# Variants of a nanobody against a DUF47 protein

The target was a bacterial DUF47 domain-containing protein.

Target sequence: MADKNPGWFSKVFEPQTDFYKILIDQATMTLHGLEALECWINDGADERCQTVRDFESKADEIKLDLQKRLVDSFVTPFDREDIYDLSTRLDEIINSAKGTAREIEAFTMNPEDAYMTEMARTLVEGARCLVNSFTTLREKNFSEAEVQASLARKSENRLSKVYRQAMRELFSINDLKKIMRTVEVYRSFVVAAEHIDRVGAKLQHVIVKIS

Starting nanobody, numbered sequentially rather than by an antibody scheme: QVQLVESGGALVQPGGSLRLSCAASGFTFSSYSMRWYRQAPGKEREWVAAIYRLGHIATYEDSVKGRFTISRDDARNTVYLQMNSLKPEDTAVYYCAARSLEVGESPMGLVRTEHWGQGTQVTVSS

Modelled complex:
């Protein structure tokens, strides 16, 4: 009897989609992509960096699932536009990491570059702060979520400082082709950091709205 | 003193499986990425697989992807290579290597530290 109309019954008693968990999962795959990039650079960048692409694919699957669930859900924990924007900005971070790996491969960069290593580490630190911010936001610890979002934003400032120092030393080199190739790679780290900053800023905005 | 000791090499029939181990000592294992290489008779040593210091991140040469699995146990200072669906082309001496990059004296320079094992023979023959 009750099974004849399981669709309406399921909708009435169906657990709500946990959009925080989905955002945490997407941010975690983004963090793993940046960790893969850092590890690959530290290991010498000898082989093609497939692991960053694999994490990008996993993050993209999570993003697509989130978009479907936004259409299908009656209730969301905060503004649908904000959920969508956070997911889109996370996607831009991991896409930038994939782009950085491709540039290093294409330009045959020297893997012994300490500035490149430091910028990669800084991206990992920023993304970890984003994961922590989403996690504590899900726990409704708005104070800690804001602290972590602020730390993610500060990682962009630290990366920009490393970039400026790296550029100063780079221009002391008398090899124009090396300078041009290296600038392209350094710029790609800056772009990724800017995306981390934008997610942190959106998180701060969301926290103000809902706390 | 730094030491990497491979074990588990054997004669196996095509389609068989084998697990190689590499026990490490004399350095901080958790700080290093671990790699497997192989060298067939008359050929240059070629890369097979790597697992980074973050043990959930591993990568493989195309011809072994899906058949081989690299893993690490930091508590036992050991890296493993599980080899399934073995083919005669997999016949080689398999070497374990450990790699780390450290900051050198130049602000732009890093120094790659690399240690190698003695190798273990894997033979795939009917």
């Amino acid at each position: 009897m009750a099974d004849k109309n399981p669709g309406w019954f399921s909708k009435v008693f169906e657990p709500q989609t946990d959009f925080y968990k989905i955002l945490i999962d997407q941010a975690t795959m983004t963090l793993h992509g940046l960790e893969a990039l850092e590890c690959w650079i530290n290991d010498g960048a000898d082989e093609r960096c497939q692991t960053v692409r694999d994490f990008e694919s996993k993050a993209d699957e999570i993003k697509l699932d989130l978009q479907k669930r936004l259409v299908d859900s009656f209730v969301t924990p905060f503004d649908r536009e904000d959920i969508y924007d956070l997911s889109t900005r996370l996607d831009e971070i991991i896409n930038s990491a994939k782009g950085t790996a491709r540039e290093i491969e294409a330009f045959t960069m020297n893997p012994e570059d300490a500035y490149m290593t430091e910028m990669a580490r800084t991206l990992v630190e920023g993304a970890r702060c984003l994961v922590n911010s989403f996690t504590t936001l899900r726990e409704k610890n708005f104070s800690e979520a804001e602290v972590q979002a602020s730390l993610a934003r500060k990682s962009e400032n630290r990366l920009s400082k490393v970039y400026r120092q790296a550029m100063r030393e780079l221009f002391s080199i008398n090899d124009l082709k090396k300078i041009m190739r290296t600038v392209e790679v350094y710029r790609s780290f800056v772009v990724a950091a800017e995306h981390i900053d934008r997610v942190g800023a959106k998180l701060q905005h969301v926290i103000v709205k809902i706390s | 003193q730094v030491q990497l000791v491979e074990s588990g090499g054997a004669l196996v029939q095509p389609g068989g499986s084998l697990r190689l181990s590499c026990a490490a000592s004399g350095f901080t294992f958790s700080s290093y990425s671990m790699r497997w290489y192989r060298q067939a008779p008359g050929k240059e040593r070629e890369w097979v697989a790597a697992i980074y210091r973050l043990g959930h991140i591993a990568t493989y040469e195309d011809s072994v992807k899906g058949r081989f699995t690299i893993s690490r146990d930091d508590a036992r200072n050991t890296v493993y290579l599980q080899m399934n669906s073995l083919k005669p082309e997999d016949t080689a001496v398999y070497y374990c290597a450990a790699r780390s990059l450290e900051v050198g004296e130049s602000p732009m320079g890093l120094v790659r530290t690399e240690h190698w094992g003695q190798g273990t023979q894997v033979t795939v023959s009917s």

All structures and outcomes below were predicted by computation and judged at the binding interface, not measured.

1. The first step made P107V+M108I in the binder's CDR3. Both original residues lay against target E169, and M108 also touched target Y115 and formed a backbone hydrogen bond with A114. The pair rendered the binder far less sticky in the prediction, so the start remained the working design. No reliable pose emerged, and neither change could be blamed alone.

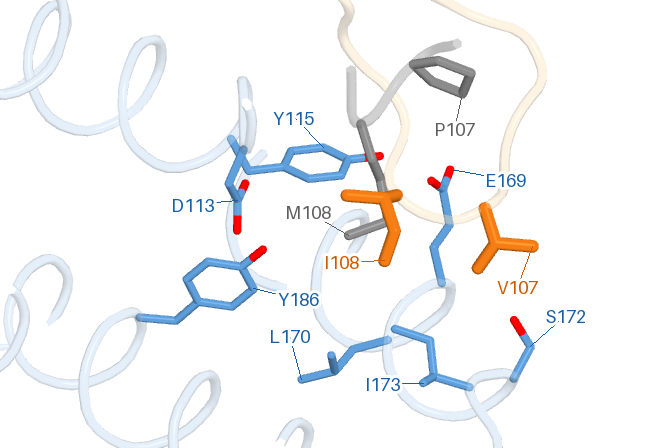
P107V+M108I near target Y115, E169 and L170, with old side chains in gray, new ones in orange and target residues in blue. Only one of the repeated predictions is pictured each time, with dashes for its possible hydrogen bonds; the text follows the consensus of the predictions, so the two can differ.

2. S33A+A58V altered a CDR1 serine that hydrogen-bonded to target D43 and a CDR2 alanine that grazed target T51. The variant was predicted to bind far more loosely than the working design and was dropped. It could not be placed with confidence. Alanine has no hydroxyl to offer D43, a plausible cause, although the valine may have contributed.

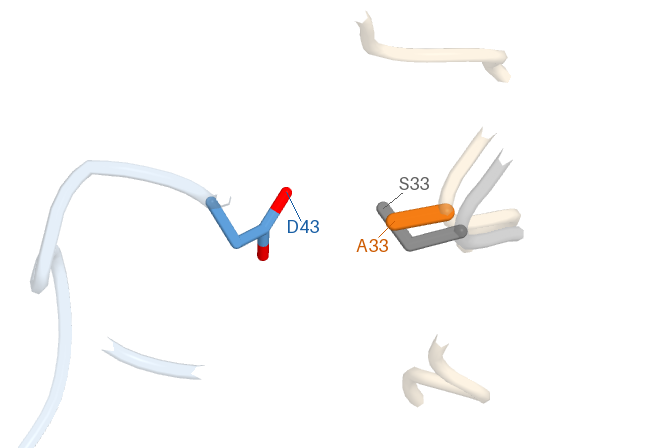
S33A beside target D43.

3. R99S+P107G changed two CDR3 residues. R99 formed a salt bridge with target D46, rested on D43 and hydrogen-bonded to its backbone, while P107 touched target E169. The result was likely a much poorer binder, by prediction, and was set aside. Its pose was uncertain. Serine lacks arginine's reach and charge, and glycine may also have loosened the loop.

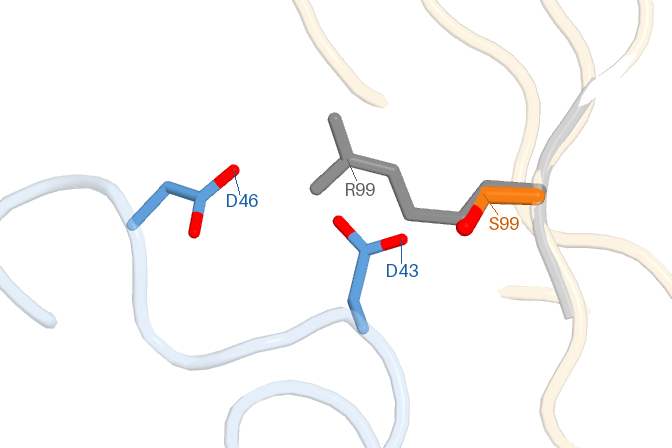
R99S laid onto the earlier design's pose, with target D43 and D46.

4. A58P+G109Q replaced binder residues that only brushed target T51 and E112, respectively. The pair amounted to an upgrade in predicted binding and became the working design. Both new residues remained marginal contacts, while binder I57 gained packing on target C39 and binder L54 left target E35. These contacts did not clearly explain the gain, which may have come from a shift in loop shape.

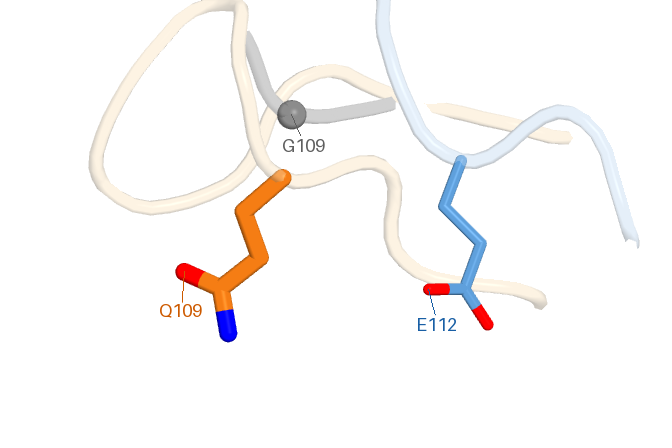
G109Q beside target E112.

5. Y52E exchanged the CDR2 tyrosine that lay against target C39, W40 and D43. When assessed, the modelled binder greatly underperformed the working design, and tyrosine stayed. No dependable pose was found. Glutamate removed a broad aromatic face and probably brought a negative charge too close to D43.

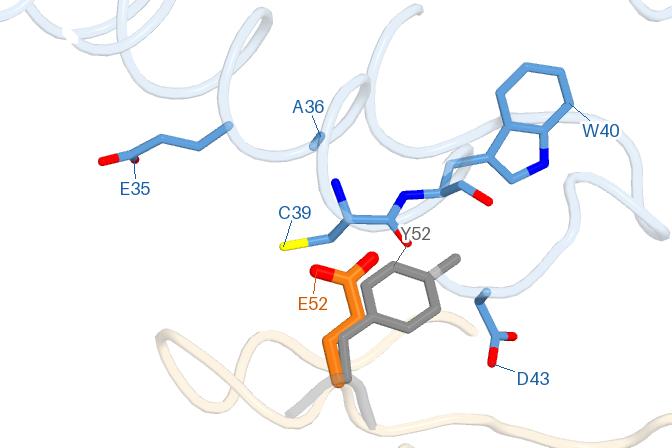
Y52E laid onto the earlier design's pose, with target C39, W40 and D43.

6. L54Y+L110V replaced two binder leucines. L54 in CDR2 now rested on target N42, while L110 in CDR3 covered target E112, D113 and A114 and made a backbone hydrogen bond with E112. The changes left the binder less sticky in the model and were not kept. V110 held the backbone bond but lost A114, Y54 only skimmed target C39, and binder I57 lost C39. Thinner packing in either loop could have been responsible.

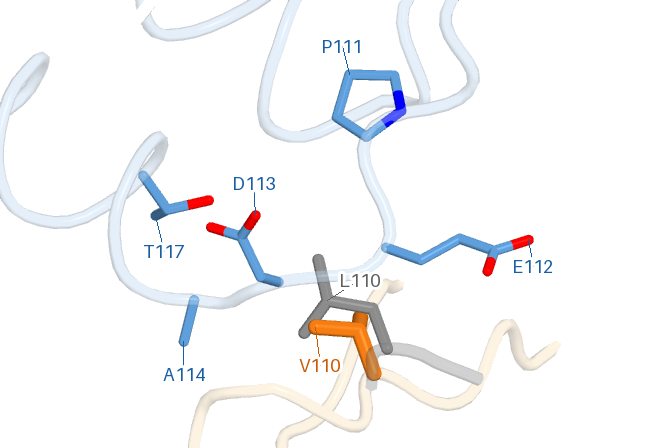
L110V near target E112, D113 and A114.

7. Y52V+L110R altered the tyrosine on target C39, W40 and D43 and the leucine along target E112 to A114. Binding was expected to be far looser than for the working design, and the pair was discarded. The complex had no trustworthy arrangement. Loss of the aromatic ring would fit step 5, though the arginine's share could not be separated.

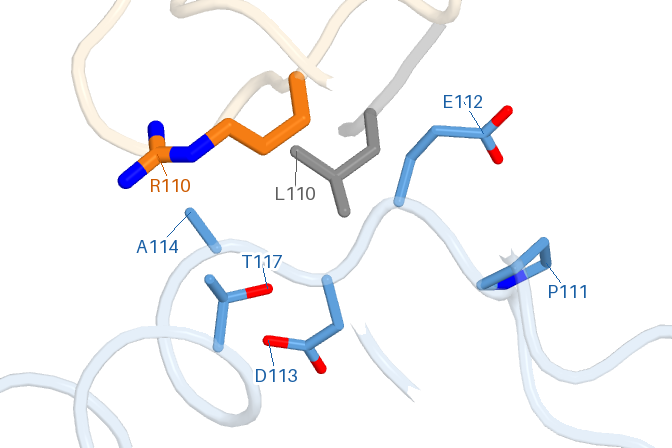
L110R with target residues P111 to A114.

8. R35P+L54D changed the CDR1 arginine that formed salt bridges with target D43 and E47, along with the leucine on target N42. The prediction pointed to a much poorer binder, so the working design stood. No pose could be assigned confidently. Removing a positive charge and adding a negative one probably suited this acidic surface badly, and proline may have distorted the binder's strand.

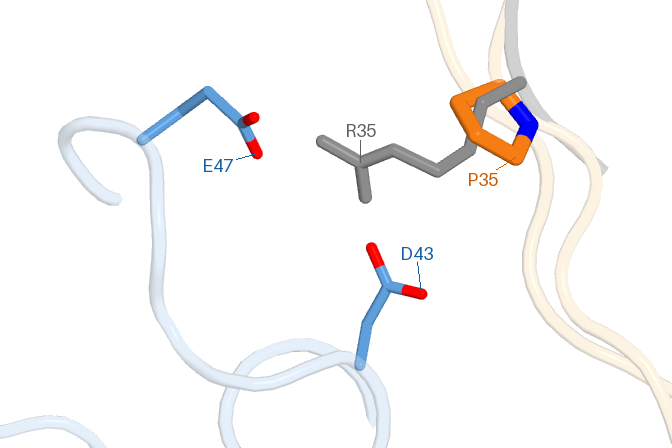
R35P laid onto the earlier design's pose, with target D43 and E47.

9. R99N+M108R removed one CDR3 arginine and introduced another. R99 engaged target D43 and D46, while M108 now sat among target D113, Y115, E169 and L170. This was a large downgrade in computed binding and was not carried forward. The pose was again unreliable. Net charge was unchanged, which suggested that the placement and shape of the side chains mattered beyond their total charge.

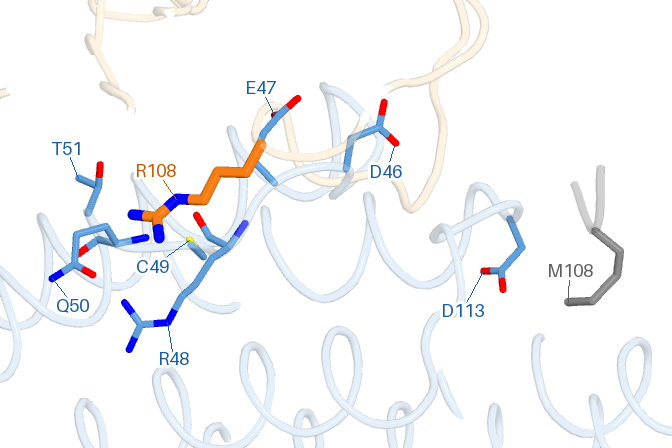
M108R with target residues D46 to T51 and D113.

10. P107A+L110F altered the proline that now touched target Y115 and shared a backbone hydrogen bond with A114, and the leucine along target E112 to A114. On assessment, the variant was predicted to fall far short of the working design and was dropped. Both new residues kept their predecessors' contacts, and only the packing of binder I57 on target C39 disappeared. The contacts did not explain so large a decline.

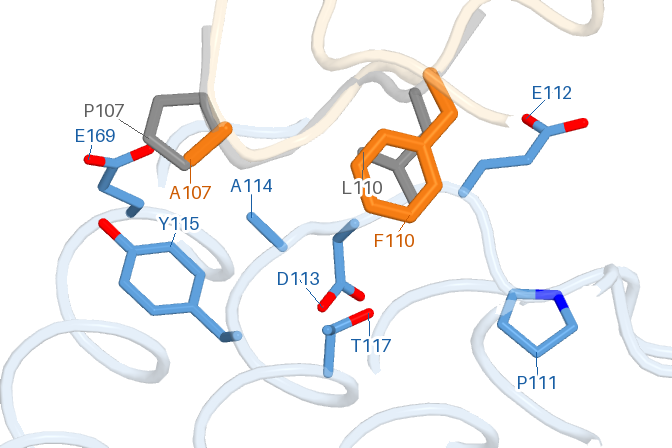
P107A+L110F near target E112, D113, A114 and Y115.

11. R35Q changed only the arginine paired with target D43 and E47. It made the modelled binder far less sticky toward the target, and arginine was retained. No convincing pose remained. Glutamine is polar and fairly long but uncharged, so the salt bridges were probably essential, in agreement with step 8.

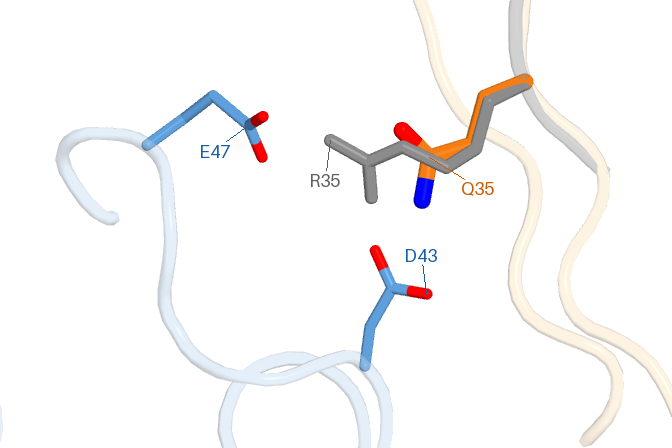
R35Q laid onto the earlier design's pose, with target D43 and E47.

12. A50H+P107S replaced a CDR2 alanine that scarcely reached target D43 and the proline against target A114 and Y115. The prediction marked the pair as probably looser than the working design, and it was set aside. H50 hydrogen-bonded to D43, but S107 lost the backbone bond and made only glancing contacts. Elsewhere, binder R53, L54 and R112 gained contacts with target E38, E35 and I41, respectively. Losses may have outweighed these gains, since binder I57 left target C39 and binder K65 and R112 gave up salt bridges to target D54 and D46.

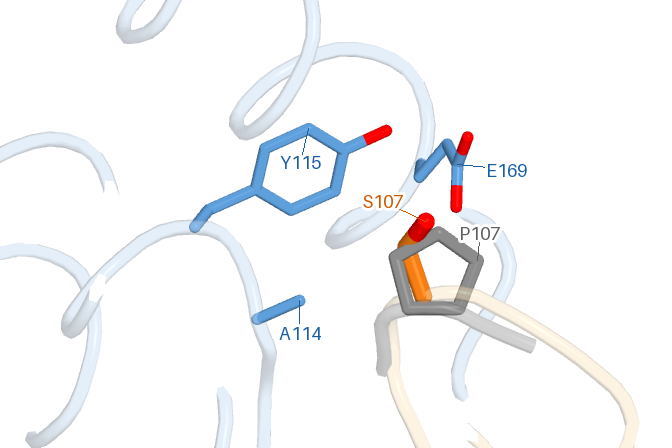
P107S near target A114, Y115 and E169.

13. I57M+P107R changed the CDR2 isoleucine resting on target C39 and T51, together with the proline at target A114 and Y115. The variant was likely a better binder, as computed, and became the working design. M57 lay against target A36 and F55, while R107 kept the proline's contacts and added a salt bridge to target E118. The flexible methionine's hydrophobic fit, the new charge pair or both could have helped.

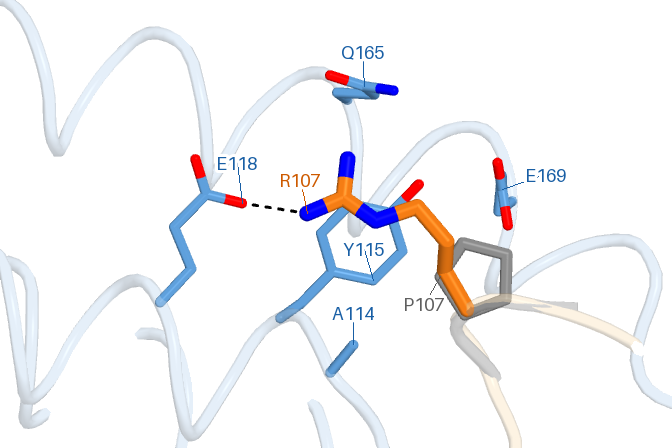
P107R near target A114, Y115 and E118.

14. V103P+L110G altered a CDR3 valine that grazed target A114 and the leucine along target E112 to A114. The pair was about neutral for predicted binding and was not adopted. P103 made no lasting contact, and G110 kept only the backbone bond to E112. Binder R53 gained a salt bridge to target E38, and binder L54 and H56 engaged target E35, while binder L101 and R112 lost target D43 and D46, respectively. The side chain of L110 was apparently dispensable here, or its loss was offset.

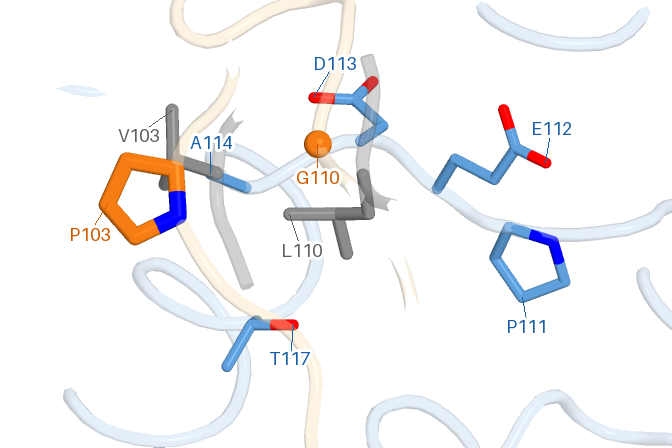
V103P+L110G with target residues P111 to A114.

15. S33V replaced the serine hydrogen-bonded to target D43. Assessed computationally, the binder performed far below the working design, so serine stayed. Valine pressed against D43 without bonding, and binder L101 lost its contact with that residue. Together with step 2, this suggested that the carboxylate needed a small hydrogen-bond donor beside it.

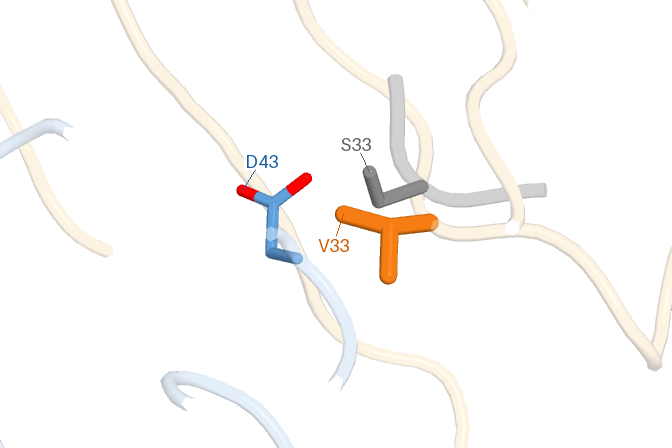
S33V beside target D43.

16. L54T+M108Y changed the leucine now on target C39 and the methionine among target D113, Y115, E169 and L170. The pair rendered the binder much less sticky in the prediction and was discarded. Y108 kept those contacts, reached target I173 and hydrogen-bonded to the backbones of A166 and L170. T54 had no stable contact, and binder M57 took up C39. The added contacts did not explain the outcome, though a crowded tyrosine or the missing leucine might have.

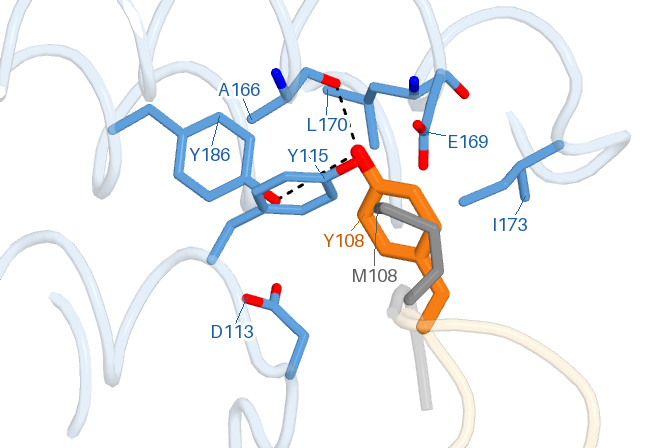
M108Y near target Y115, A166, L170 and I173.

17. M108L altered only that methionine, which touched target D113, Y115, E169 and L170. Its predicted binding was probably indistinguishable from that of the working design, which kept methionine. Leucine lost D113 but held the rest, suggesting that a hydrophobic side chain of similar size was sufficient.

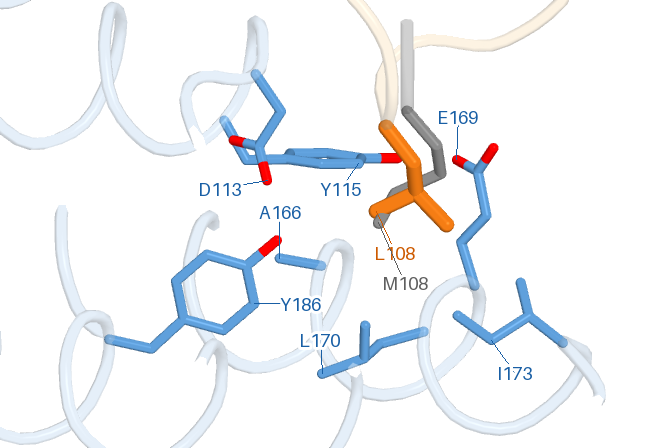
M108L near target D113, Y115, E169 and L170.

18. L101T replaced a CDR3 leucine lying on target N42 and D43. The model indicated a likely better binder, and it became the working design. T101 stayed against N42 and hydrogen-bonded to its backbone. Binder R112 also bonded to that backbone and settled on target D43 and G44, giving up its salt bridge with D46. Binder Y52 and L54 lost target W40 and C39, respectively. A small polar residue probably suited this polar stretch and may have made room for R112.

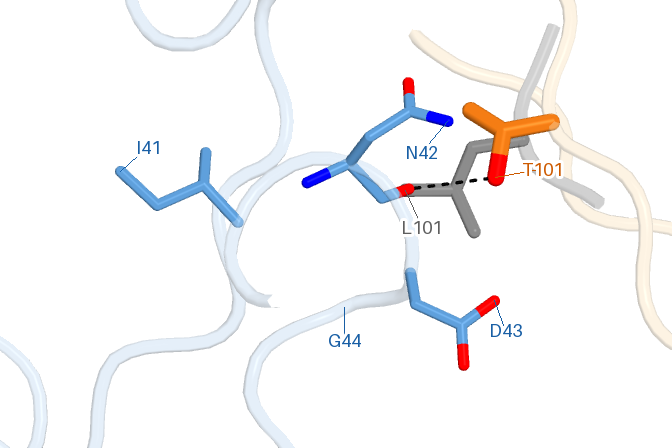
L101T with target I41, N42, D43 and G44.

The best design overall was that of step 18, which carried I57M+A58P+L101T+P107R+G109Q. It was predicted to bind far better than the start, with moderate confidence in the modelled interface.

Final sequence: QVQLVESGGALVQPGGSLRLSCAASGFTFSSYSMRWYRQAPGKEREWVAAIYRLGHMPTYEDSVKGRFTISRDDARNTVYLQMNSLKPEDTAVYYCAARSTEVGESRMQLVRTEHWGQGTQVTVSS

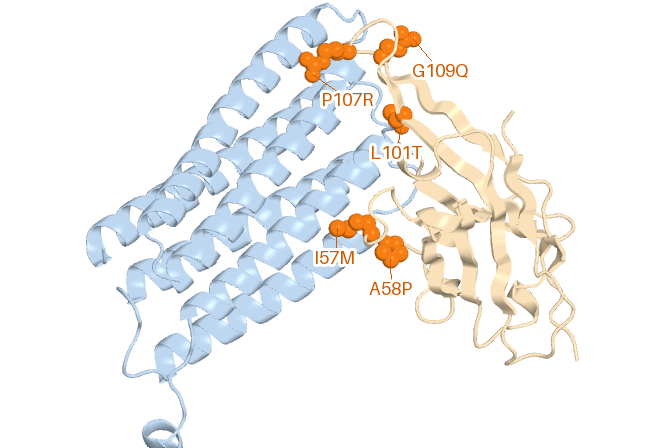
The whole final complex, with the target in pale blue, the binder in pale orange and side chains that differ from the start as orange spheres.

The predictions favored a binder that met the acidic patch at target D43, D46 and E47 with well-placed positive charges and hydrogen-bond donors. Single changes supported a small hydroxyl at binder positions 33 and 101, arginine at 35, and tyrosine at 52 against target C39 and D43. Binder R99 appeared important too, although it was only changed in pairs. Framework residues W47 and K65 met target E47 and D54 but were never varied.

At the second patch, the favored CDR3 made backbone bonds to target E112 and A114 and placed methionine or leucine at binder position 108 against target Y115, E169 and L170. Binder R107, reaching target E118, was favored together with M57 on target A36 and F55. Binder P58 and Q109 were likewise supported only as a pair.

The predictions argued against removing the binder's charge at 35, placing a nonpolar residue at 33 or putting an acid at 52. Replacements for L54, and isoleucine, arginine or tyrosine at 108, appeared only in losing pairs and called for caution, even where the variant gained contacts.